The target is a cytosolic fatty-acid binding proteins domain-containing protein from Archelosauria.

Target sequence: MVDAFVGTWKLVDTNNFDEYMKALGVGFATRQVAGFTKPTTIIELDGDKVTVKTQSTFKNTEITFKLGEEFDETTADDRHVKSLVTLDGGKLIHVQKWEGKETSLVRELKDGKLVLTLTMGNVVSTRTYEKAT

Starting nanobody, numbered sequentially along the chain: EVQLVESGGGLVQPGGSLTLSCAASGFTVSRHLMAWYRQAPGKKRELVAYIVGDGATSYMDSVKGRFTISRDNAKNSVYLQMNSLRAEDTAVYYCAKVDFGLLLFNPGDFAYWGQGTLVTVSS

The predicted pose of the binder on its target:
Amino acid sequence: MVDAFVGTWKLVDTNNFDEYMKALGVGFATRQVAGFTKPTTIIELDGDKVTVKTQSTFKNTEITFKLGEEFDETTADDRHVKSLVTLDGGKLIHVQKWEGKETSLVRELKDGKLVLTLTMGNVVSTRTYEKAT
Amino acid sequence: EVQLVESGGGLVQPGGSLTLSCAASGFTVSRHLMAWYRQAPGKKRELVAYIVGDGATSYMDSVKGRFTISRDNAKNSVYLQMNSLRAEDTAVYYCAKVDFGLLLFNPGDFAYWGQGTLVTVSS
Repeated sequence: MVDAFVGTWKLVDTNNFDEYMKALGVGFATRQVAGFTKPTTIIELDGDKVTVKTQSTFKNTEITFKLGEEFDETTADDRHVKSLVTLDGGKLIHVQKWEGKETSLVRELKDGKLVLTLTMGNVVSTRTYEKAT
Repeated sequence: EVQLVESGGGLVQPGGSLTLSCAASGFTVSRHLMAWYRQAPGKKRELVAYIVGDGATSYMDSVKGRFTISRDNAKNSVYLQMNSLRAEDTAVYYCAKVDFGLLLFNPGDFAYWGQGTLVTVSS
């Protein structure tokens, strides 16, 4: 199930990402730089451990987790959050919680593409990736 | 105190070239993300190019191959070389230092901006 997400994925489309970053409190100049980059996402599986790496000219991040086990994460936008990743209905669901706030990062496979749906309050953004290999 | 002073703007014909300069004080340019933005009349300010600490650069598609961002660490300065200028490049150009950590703890525009320098591309 998680095996289907394994691979190297390159960003090919984005929608409403600026509004999502605004909802997180990211300033204008940083939103412009972040929105301008086309990151590569690498998803790896080693036993029951999942690693998600995001690489770009702007910023690189890496997290390693087990499904269903809460962990501490420092995000690309420098939030310190409690994160939980689950697999439900074929979707890889990542919830971040901090300071009484919540955002979700939902990954799913559609037509061979990885679709990342970002939700903060009423704001929804989609970012679509294609497999590099 | 962080200060950024842009210069080098002016009137130029289509196909011409200009070099914009950004003299920085109060911080070391090589340790930060430095960017050029532009704002055309009636348009939103938009990112043109950036350079990060290790020297990696990125450009908006419409300027790739025509514009080059660079820096001179000894002069603590950032440059934008603009070649093959077009009428649509007409804008006020701004140099920026982009601060990521402060943006998260104090939402809003925490880029340090210069005053801008006007580039007019006209026949």

Every structure and binding outcome here is computed, and none has been measured.

## Trial 1: Positions 50 and 108

Q: What does Y50I+G108V do to the starting design?

A: It is predicted to weaken binding, so the start remains the running best. In the binder's CDR2, Tyr50 rests against target Val33 and hydrogen-bonds to target Thr57, while CDR3's Gly108 skims target Gly25, Gly27 and Phe28. The variant cannot be placed reliably. Isoleucine lacks tyrosine's hydroxyl and valine restricts a loop more than glycine, so either could be responsible.

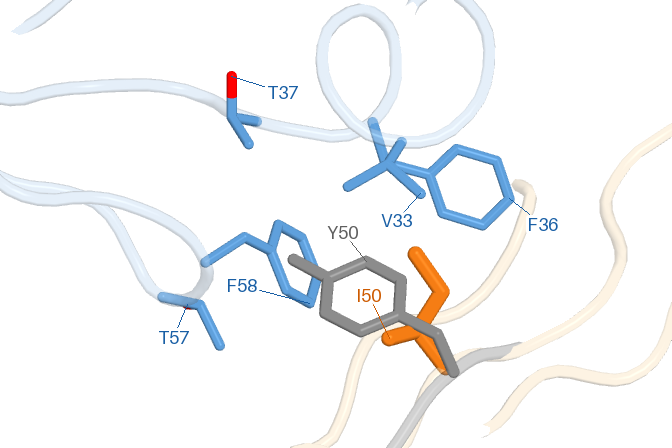
Y50I, with the old side chain in gray, the new one in orange, and target Val33, Phe36 and Thr57 among the residues in blue. The close-ups each come from a single predicted structure, whose polar contacts are dashed; the description keeps to bonds found in a majority of the models.

## Trial 2: Positions 58 and 111

Q: How does S58D+A111I fare?

A: The calculation disfavors it, and it is dropped. Binder Ser58 in CDR2 only brushes target Phe36, as Ala111 in CDR3 does target Ala29. The changes add charge and bulk at these margins, but no dependable pose emerges to show their effect.

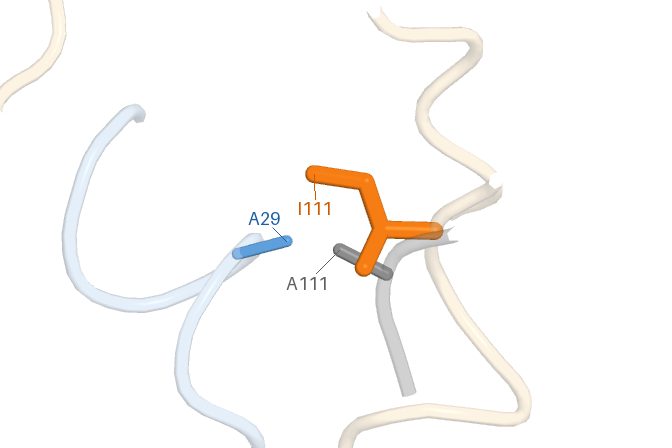
A111I beside target Ala29.

## Trial 3: Positions 105 and 106

Q: What happens with F105Y+N106R in CDR3?

A: The modelled interaction gets stronger, and this becomes the running best. Neither binder position holds a steady contact with the target before or after. The loop gains a hydroxyl and a positive charge, but the contacts do not explain the improvement.

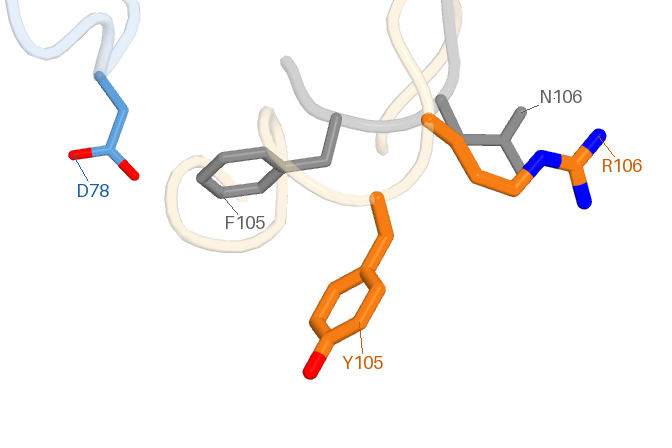
F105Y+N106R, shown with target Asp78.

## Trial 4: Positions 33 and 104

Q: How does the running best respond to L33Y+L104I?

A: Binding is predicted to weaken greatly, and neither change is kept. Leu33 in the binder's CDR1 nestles against target Val33 and Phe58, while CDR3's Leu104 just reaches target His80. The variant has no reliable pose. Tyrosine may be too large or polar for the hydrophobic spot that leucine occupies.

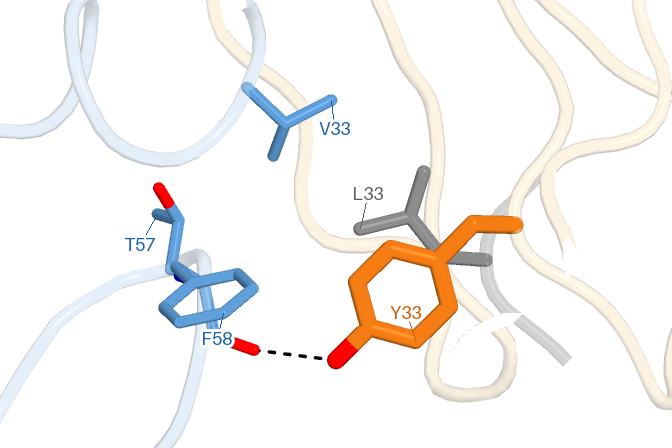
L33Y with target Val33, Thr57 and Phe58.

## Trial 5: Positions 50 and 103

Q: What comes of Y50L+L103W?

A: The pair is expected to reduce affinity and is set aside. Binder Leu50 still meets target Val33 and adds Phe36, but gives up tyrosine's packing and hydrogen bond with target Thr57. Binder Val98 also loses target Thr30. Position 103 in CDR3 makes no lasting contact either way, which points to the missing tyrosine as the likelier cause.

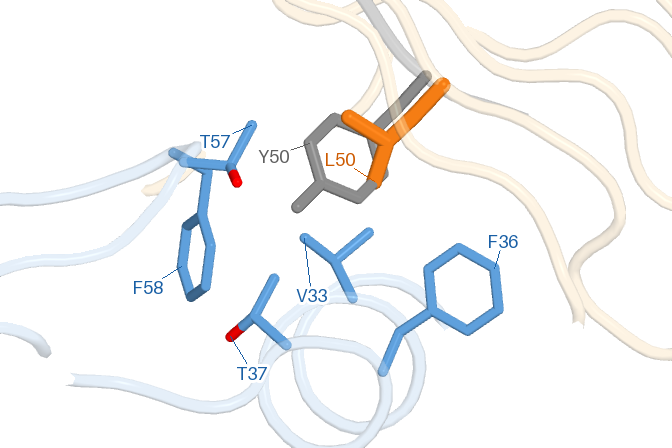
Y50L among target Val33, Phe36 and Thr57.

## Trial 6: Positions 52 and 98

Q: What is the effect of V52T+V98I?

A: The modelled interaction gets weaker, so the running best stands. Binder position 52 in CDR2 grazes target Thr57 with either side chain. In CDR3, Val98 sits snugly against target Ala29 and Thr30, whereas the larger Ile98 meets them only lightly. That looser fit may contribute, even though binder Ala56 gains contact with target Thr57.

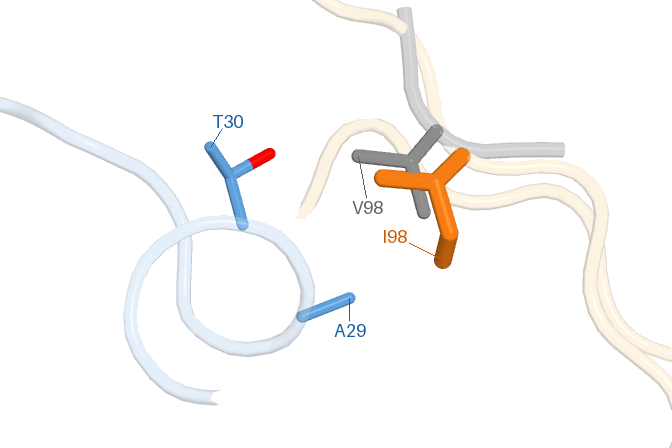
V98I next to target Ala29 and Thr30.

## Trial 7: Positions 50 and 59

Q: How does CDR2 take Y50R+Y59F?

A: The calculation strongly disfavors the pair, which is discarded. Binder Tyr50 lies against target Val33 and Thr57, hydrogen-bonding to the latter, while binder Tyr59 hardly reaches target Phe36. No convincing complex is found for the variant. A flexible, charged arginine is plausibly a poor substitute for a ring beside valine.

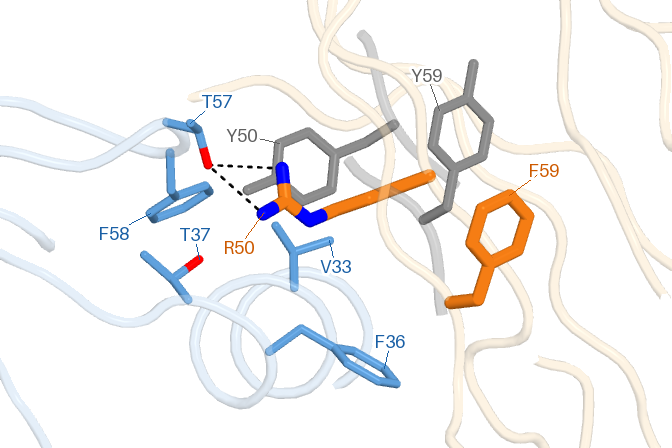
Y50R+Y59F with target Val33, Phe36 and Thr57.

## Trial 8: Positions 99 and 107

Q: What does D99E+P107A do in CDR3?

A: It is predicted to weaken binding and is not carried forward. Binder Glu99 turns a faint contact with target Thr30 into a hydrogen bond through its own backbone, and binder Asp109 gains one to the backbone of target Phe28. Binder Ala107 loses proline's light touch on target Gly25. These contacts do not readily account for the decline.

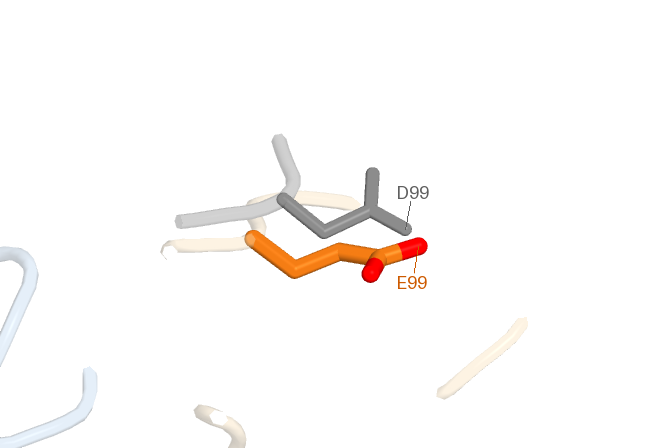
D99E, with no target residue near enough to draw.

## Trial 9: Positions 98 and 104

Q: Where does V98I+L104N lead?

A: Predicted binding is about unchanged, and the running best stays. Binder Ile98 keeps valine's close contact with target Ala29 but not Thr30, and binder Asn104 loses leucine's marginal contact with target His80. Either these CDR3 contacts matter little here, or the two changes offset each other.

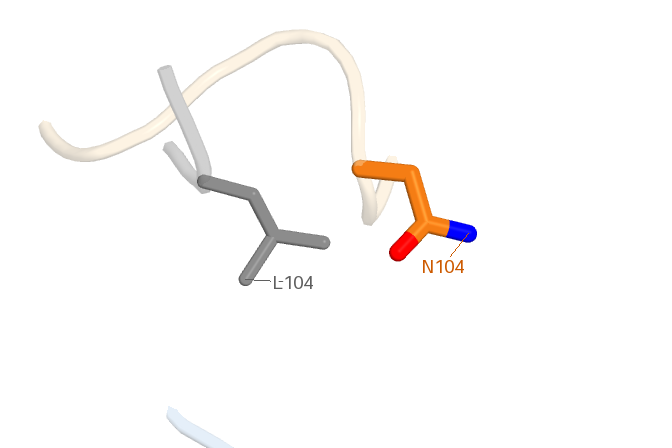
L104N, with the old binder laid onto the new pose and no target residue close enough to show.

## Trial 10: Positions 58 and 111 again

Q: What does S58D+A111I do now that the binder carries Tyr105 and Arg106?

A: It is expected to enhance affinity and becomes the running best. The pose shifts, with binder Asp58 settling against target Phe36 and Ile111 covering target Phe28 and Ala29, a hydrophobic patch that alanine scarcely reached. Binder Asp61 forms a salt bridge with target Lys38, while binder Tyr50 and Ala56 gain target Phe36 and Thr57, respectively.

In exchange, binder Leu33 leaves target Phe58, and binder Tyr37 loses its packing and hydrogen bond with target Ala29. The same pair is disfavored in trial 2, so its effect appears to depend on the CDR3 sequence.

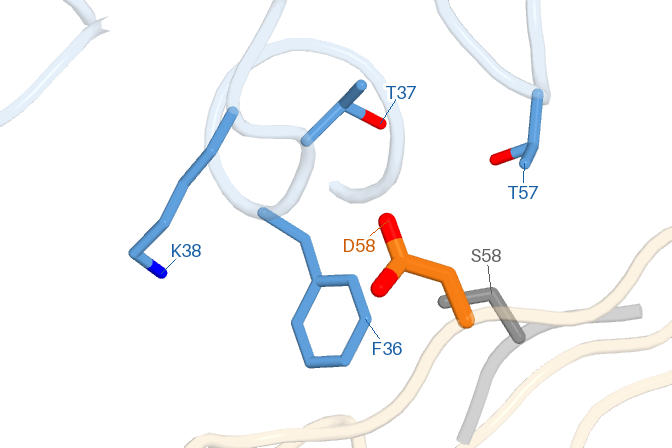
S58D near target Phe36, Thr37, Lys38 and Thr57.

## Trial 11: Positions 50 and 57

Q: What follows from Y50S+T57V in CDR2?

A: The modelled interaction gets much weaker, and both changes are dropped. Binder Tyr50 now contacts target Val33, Phe36 and Thr57, with hydrogen bonds to target Thr37 and Thr57. The binder's own Thr57 is peripheral. The variant lacks a trustworthy pose, but serine's hydroxyl probably cannot replace tyrosine's without the ring's reach and surface.

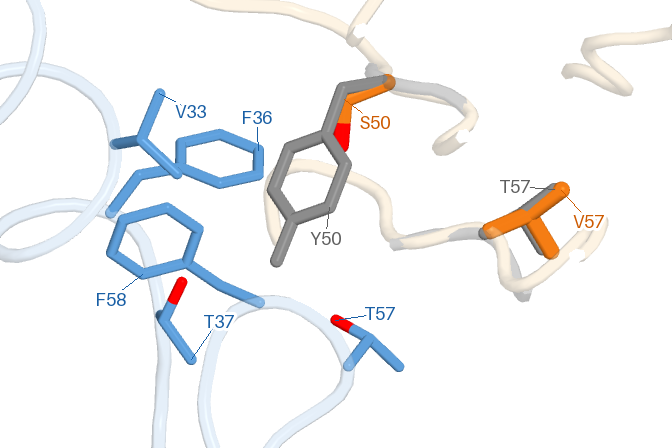
Y50S+T57V laid onto the earlier pose, with target Val33, Phe36, Thr37 and Thr57.

## Trial 12: Positions 104 and 110

Q: How does L104G+F110K play out in CDR3?

A: A large drop in affinity is expected, leaving the running best in place. Binder Leu104 leans on target Asp77, and binder Phe110 brushes target Ala29. The variant cannot be positioned with confidence. Removing two hydrophobic side chains may cost both contact surface and support for the loop's shape.

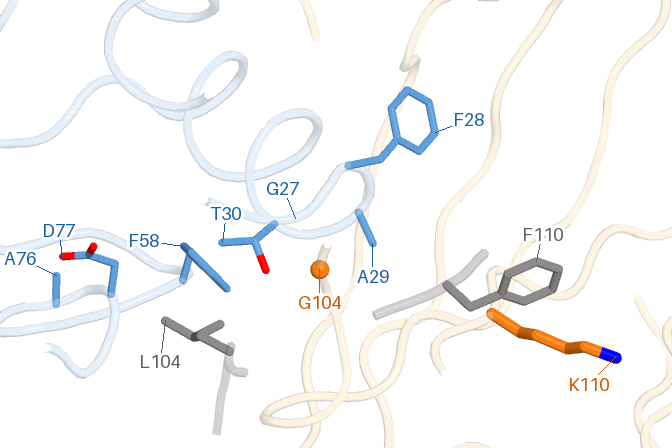
L104G+F110K laid onto the earlier pose, with target Ala29, Thr30, Phe58 and Asp77.

## Trial 13: Positions 52 and 59

Q: What about V52I+Y59Q in CDR2?

A: The pair is heavily disfavored by the calculation and is not kept. Binder Val52 and Tyr59 make only glancing contact with target Thr57 and Phe36, respectively, and the variant yields no reliable pose. Such slight contacts do not explain so large an effect.

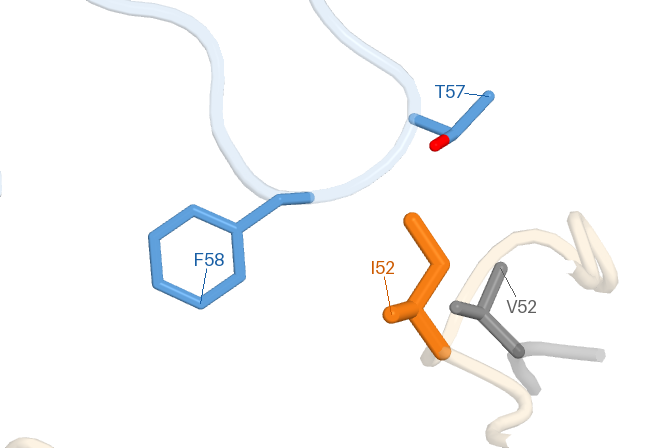
V52I beside target Thr57 and Phe58.

## Trial 14: Positions 106 and 111

Q: What results from R106N+I111G in CDR3?

A: It is predicted to weaken binding sharply, so the running best holds. Binder Arg106 contacts target Gly25, and Ile111 covers target Phe28 and Ala29; neither replacement holds a steady contact. The pose shifts, restoring the earlier contacts of binder Leu33 and Tyr37 but breaking the salt bridge to target Lys38 and separating binder Tyr50 from target Phe36. The two replaced side chains may help maintain the favored orientation.

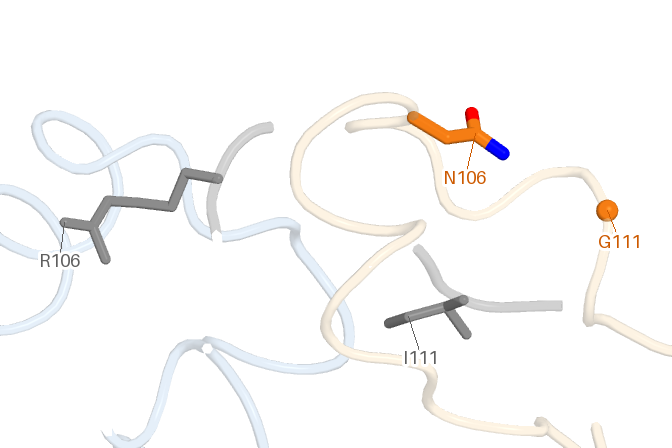
R106N+I111G, with the old binder laid onto the new pose and no target residue within drawing range.

## Trial 15: Positions 59 and 111

Q: How does Y59M+I111Y compare?

A: The modelled interaction gets far weaker, and the pair is left behind. Binder position 59 still only grazes target Phe36. Binder Tyr111 keeps target Phe28 and Ala29 and adds a hydrogen bond to the backbone of target Gly27. However, the pose shifts: binder Leu33 and Tyr37 regain contacts, while binder Ala56, Met60 and Asp61 lose target Thr57, Phe36 and Lys38, respectively. The bigger ring may gain locally at the expense of the wider fit.

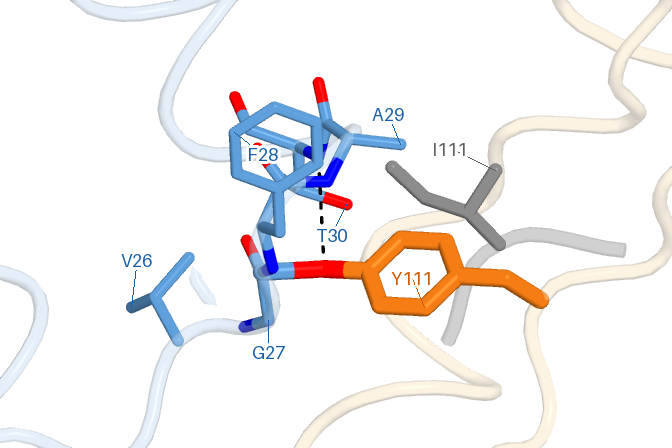
I111Y with target Gly27, Phe28 and Ala29, the old binder laid onto the new pose.

## Trial 16: Positions 33 and 104 again

Q: What does L33R+L104D bring?

A: It is expected to reduce affinity greatly, and both leucines stay. Binder Leu33 rests on target Val33 and Leu104 on target Asp77. No dependable pose is found, but the changes would plausibly put a positive charge against a hydrophobic side chain and a negative charge beside target Asp77 and Asp78.

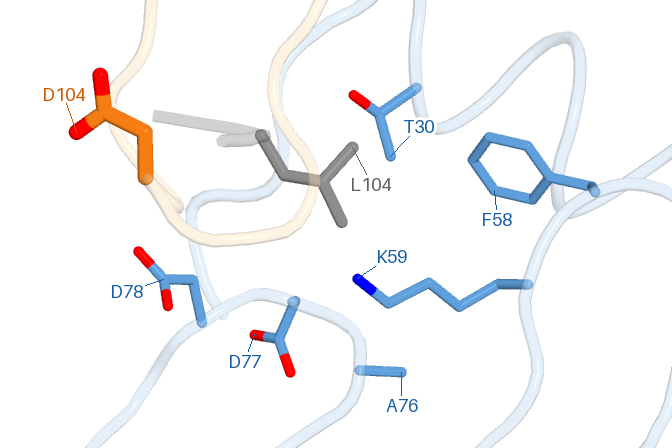
L104D laid onto the earlier pose, near target Thr30, Asp77 and Asp78.

## Trial 17: Positions 98 and 107

Q: What happens in CDR3 with V98I+P107G?

A: Binding is predicted to strengthen greatly, making this the running best. Binder Gly107 forms a backbone-to-backbone hydrogen bond with target Gly25, where proline has no steady contact. The backbones of binder Leu104 and Tyr105 gain hydrogen bonds to target Asp78 and Asp77, respectively, and binder Tyr37 gains one to target Gln32.

Binder Ile98 trades valine's close fit on target Ala29 for light contact with Ala29 and Val33, both of which binder Phe100 loses. Glycine's flexibility may let the loop settle onto the target. V98I brings no predicted gain in its earlier pairings, which fits that reading, though P107G is never tested alone.

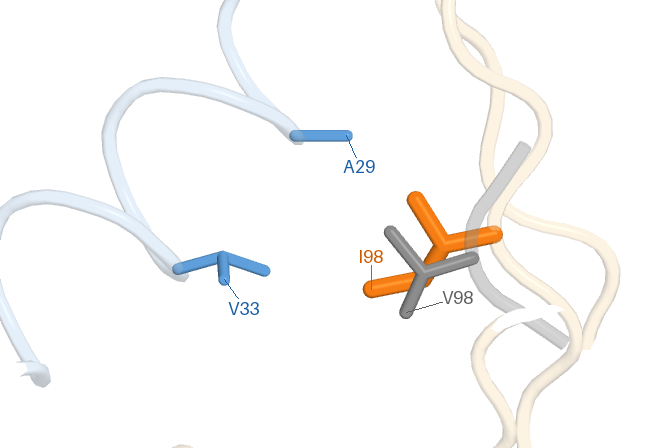
V98I with target Ala29 and Val33.

## Trial 18: Positions 58 and 105

Q: How does D58F+Y105V turn out?

A: The calculation disfavors it by a wide margin, and the running best is retained. Binder Asp58 meets target Phe36 and hydrogen-bonds to target Thr57. Binder Tyr105 lies along target Asp77, Asp78 and Arg79 and hydrogen-bonds to target Glu99. The variant cannot be placed reliably. Neither new side chain can form those hydrogen bonds, which may explain the result.

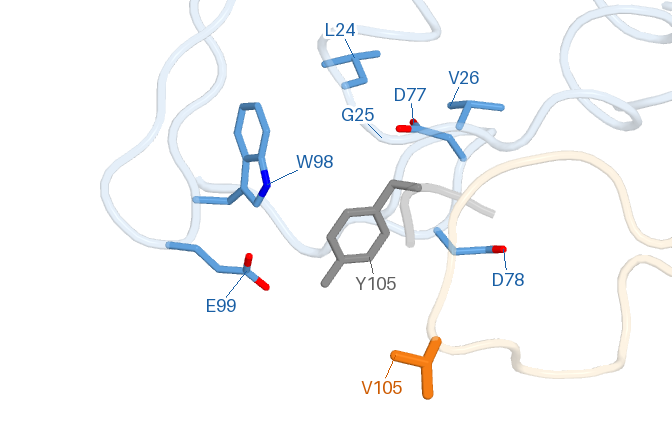
Y105V laid onto the earlier pose, with target Asp77, Asp78, Trp98 and Glu99.

## What this target wants

The overall best design comes from trial 17. It carries S58D+V98I+F105Y+N106R+P107G+A111I and is predicted to bind far more strongly than the start.

Final sequence: EVQLVESGGGLVQPGGSLTLSCAASGFTVSRHLMAWYRQAPGKKRELVAYIVGDGATDYMDSVKGRFTISRDNAKNSVYLQMNSLRAEDTAVYYCAKIDFGLLLYRGGDFIYWGQGTLVTVSS

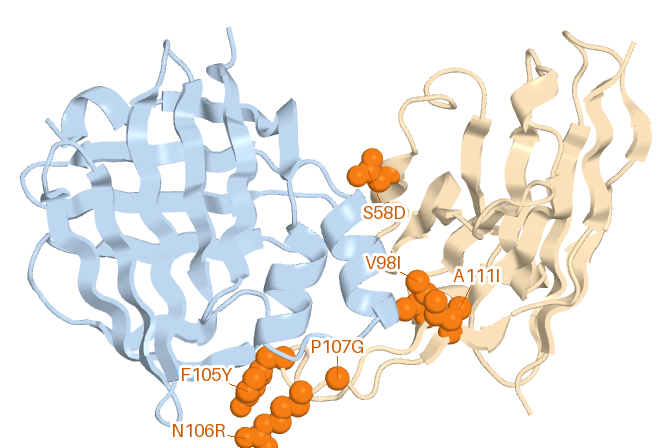
The final complex, with the target in pale blue, the binder in pale orange and side chains that differ from the start as orange spheres.

The predictions favor hydrophobic cover for the target's helical face: binder Leu33 on target Val33, Leu47 and Met60 on target Phe36, Phe100 on target Thr30 and nearby Phe58, and Ile111 on target Phe28 and Ala29. Binder Tyr50 supplies both a ring and a hydroxyl, and every variant replacing it is disfavored. Polar side chains complete this surface, with binder Tyr37 bonding to target Gln32, Asp58 to target Thr57, Asp61 to target Lys38, and Asp109 to the target backbone from Phe28 to Thr30.

Against the target's loops, the favored CDR3 offers Leu104 and Tyr105 along target Asp77 and Asp78, a positive Arg106 for target Glu99, and a flexible Gly107 beside target Gly25.

The predictions argue against tyrosine or arginine at binder position 33, glycine or aspartate at 104, valine at 105, glycine or tyrosine at 111, and replacing Tyr59. Because all changes come in pairs, each warning is an inference. Above all, the predictions favor side chains that suit the whole pose, since an extra local hydrogen bond can accompany a weaker modelled interaction.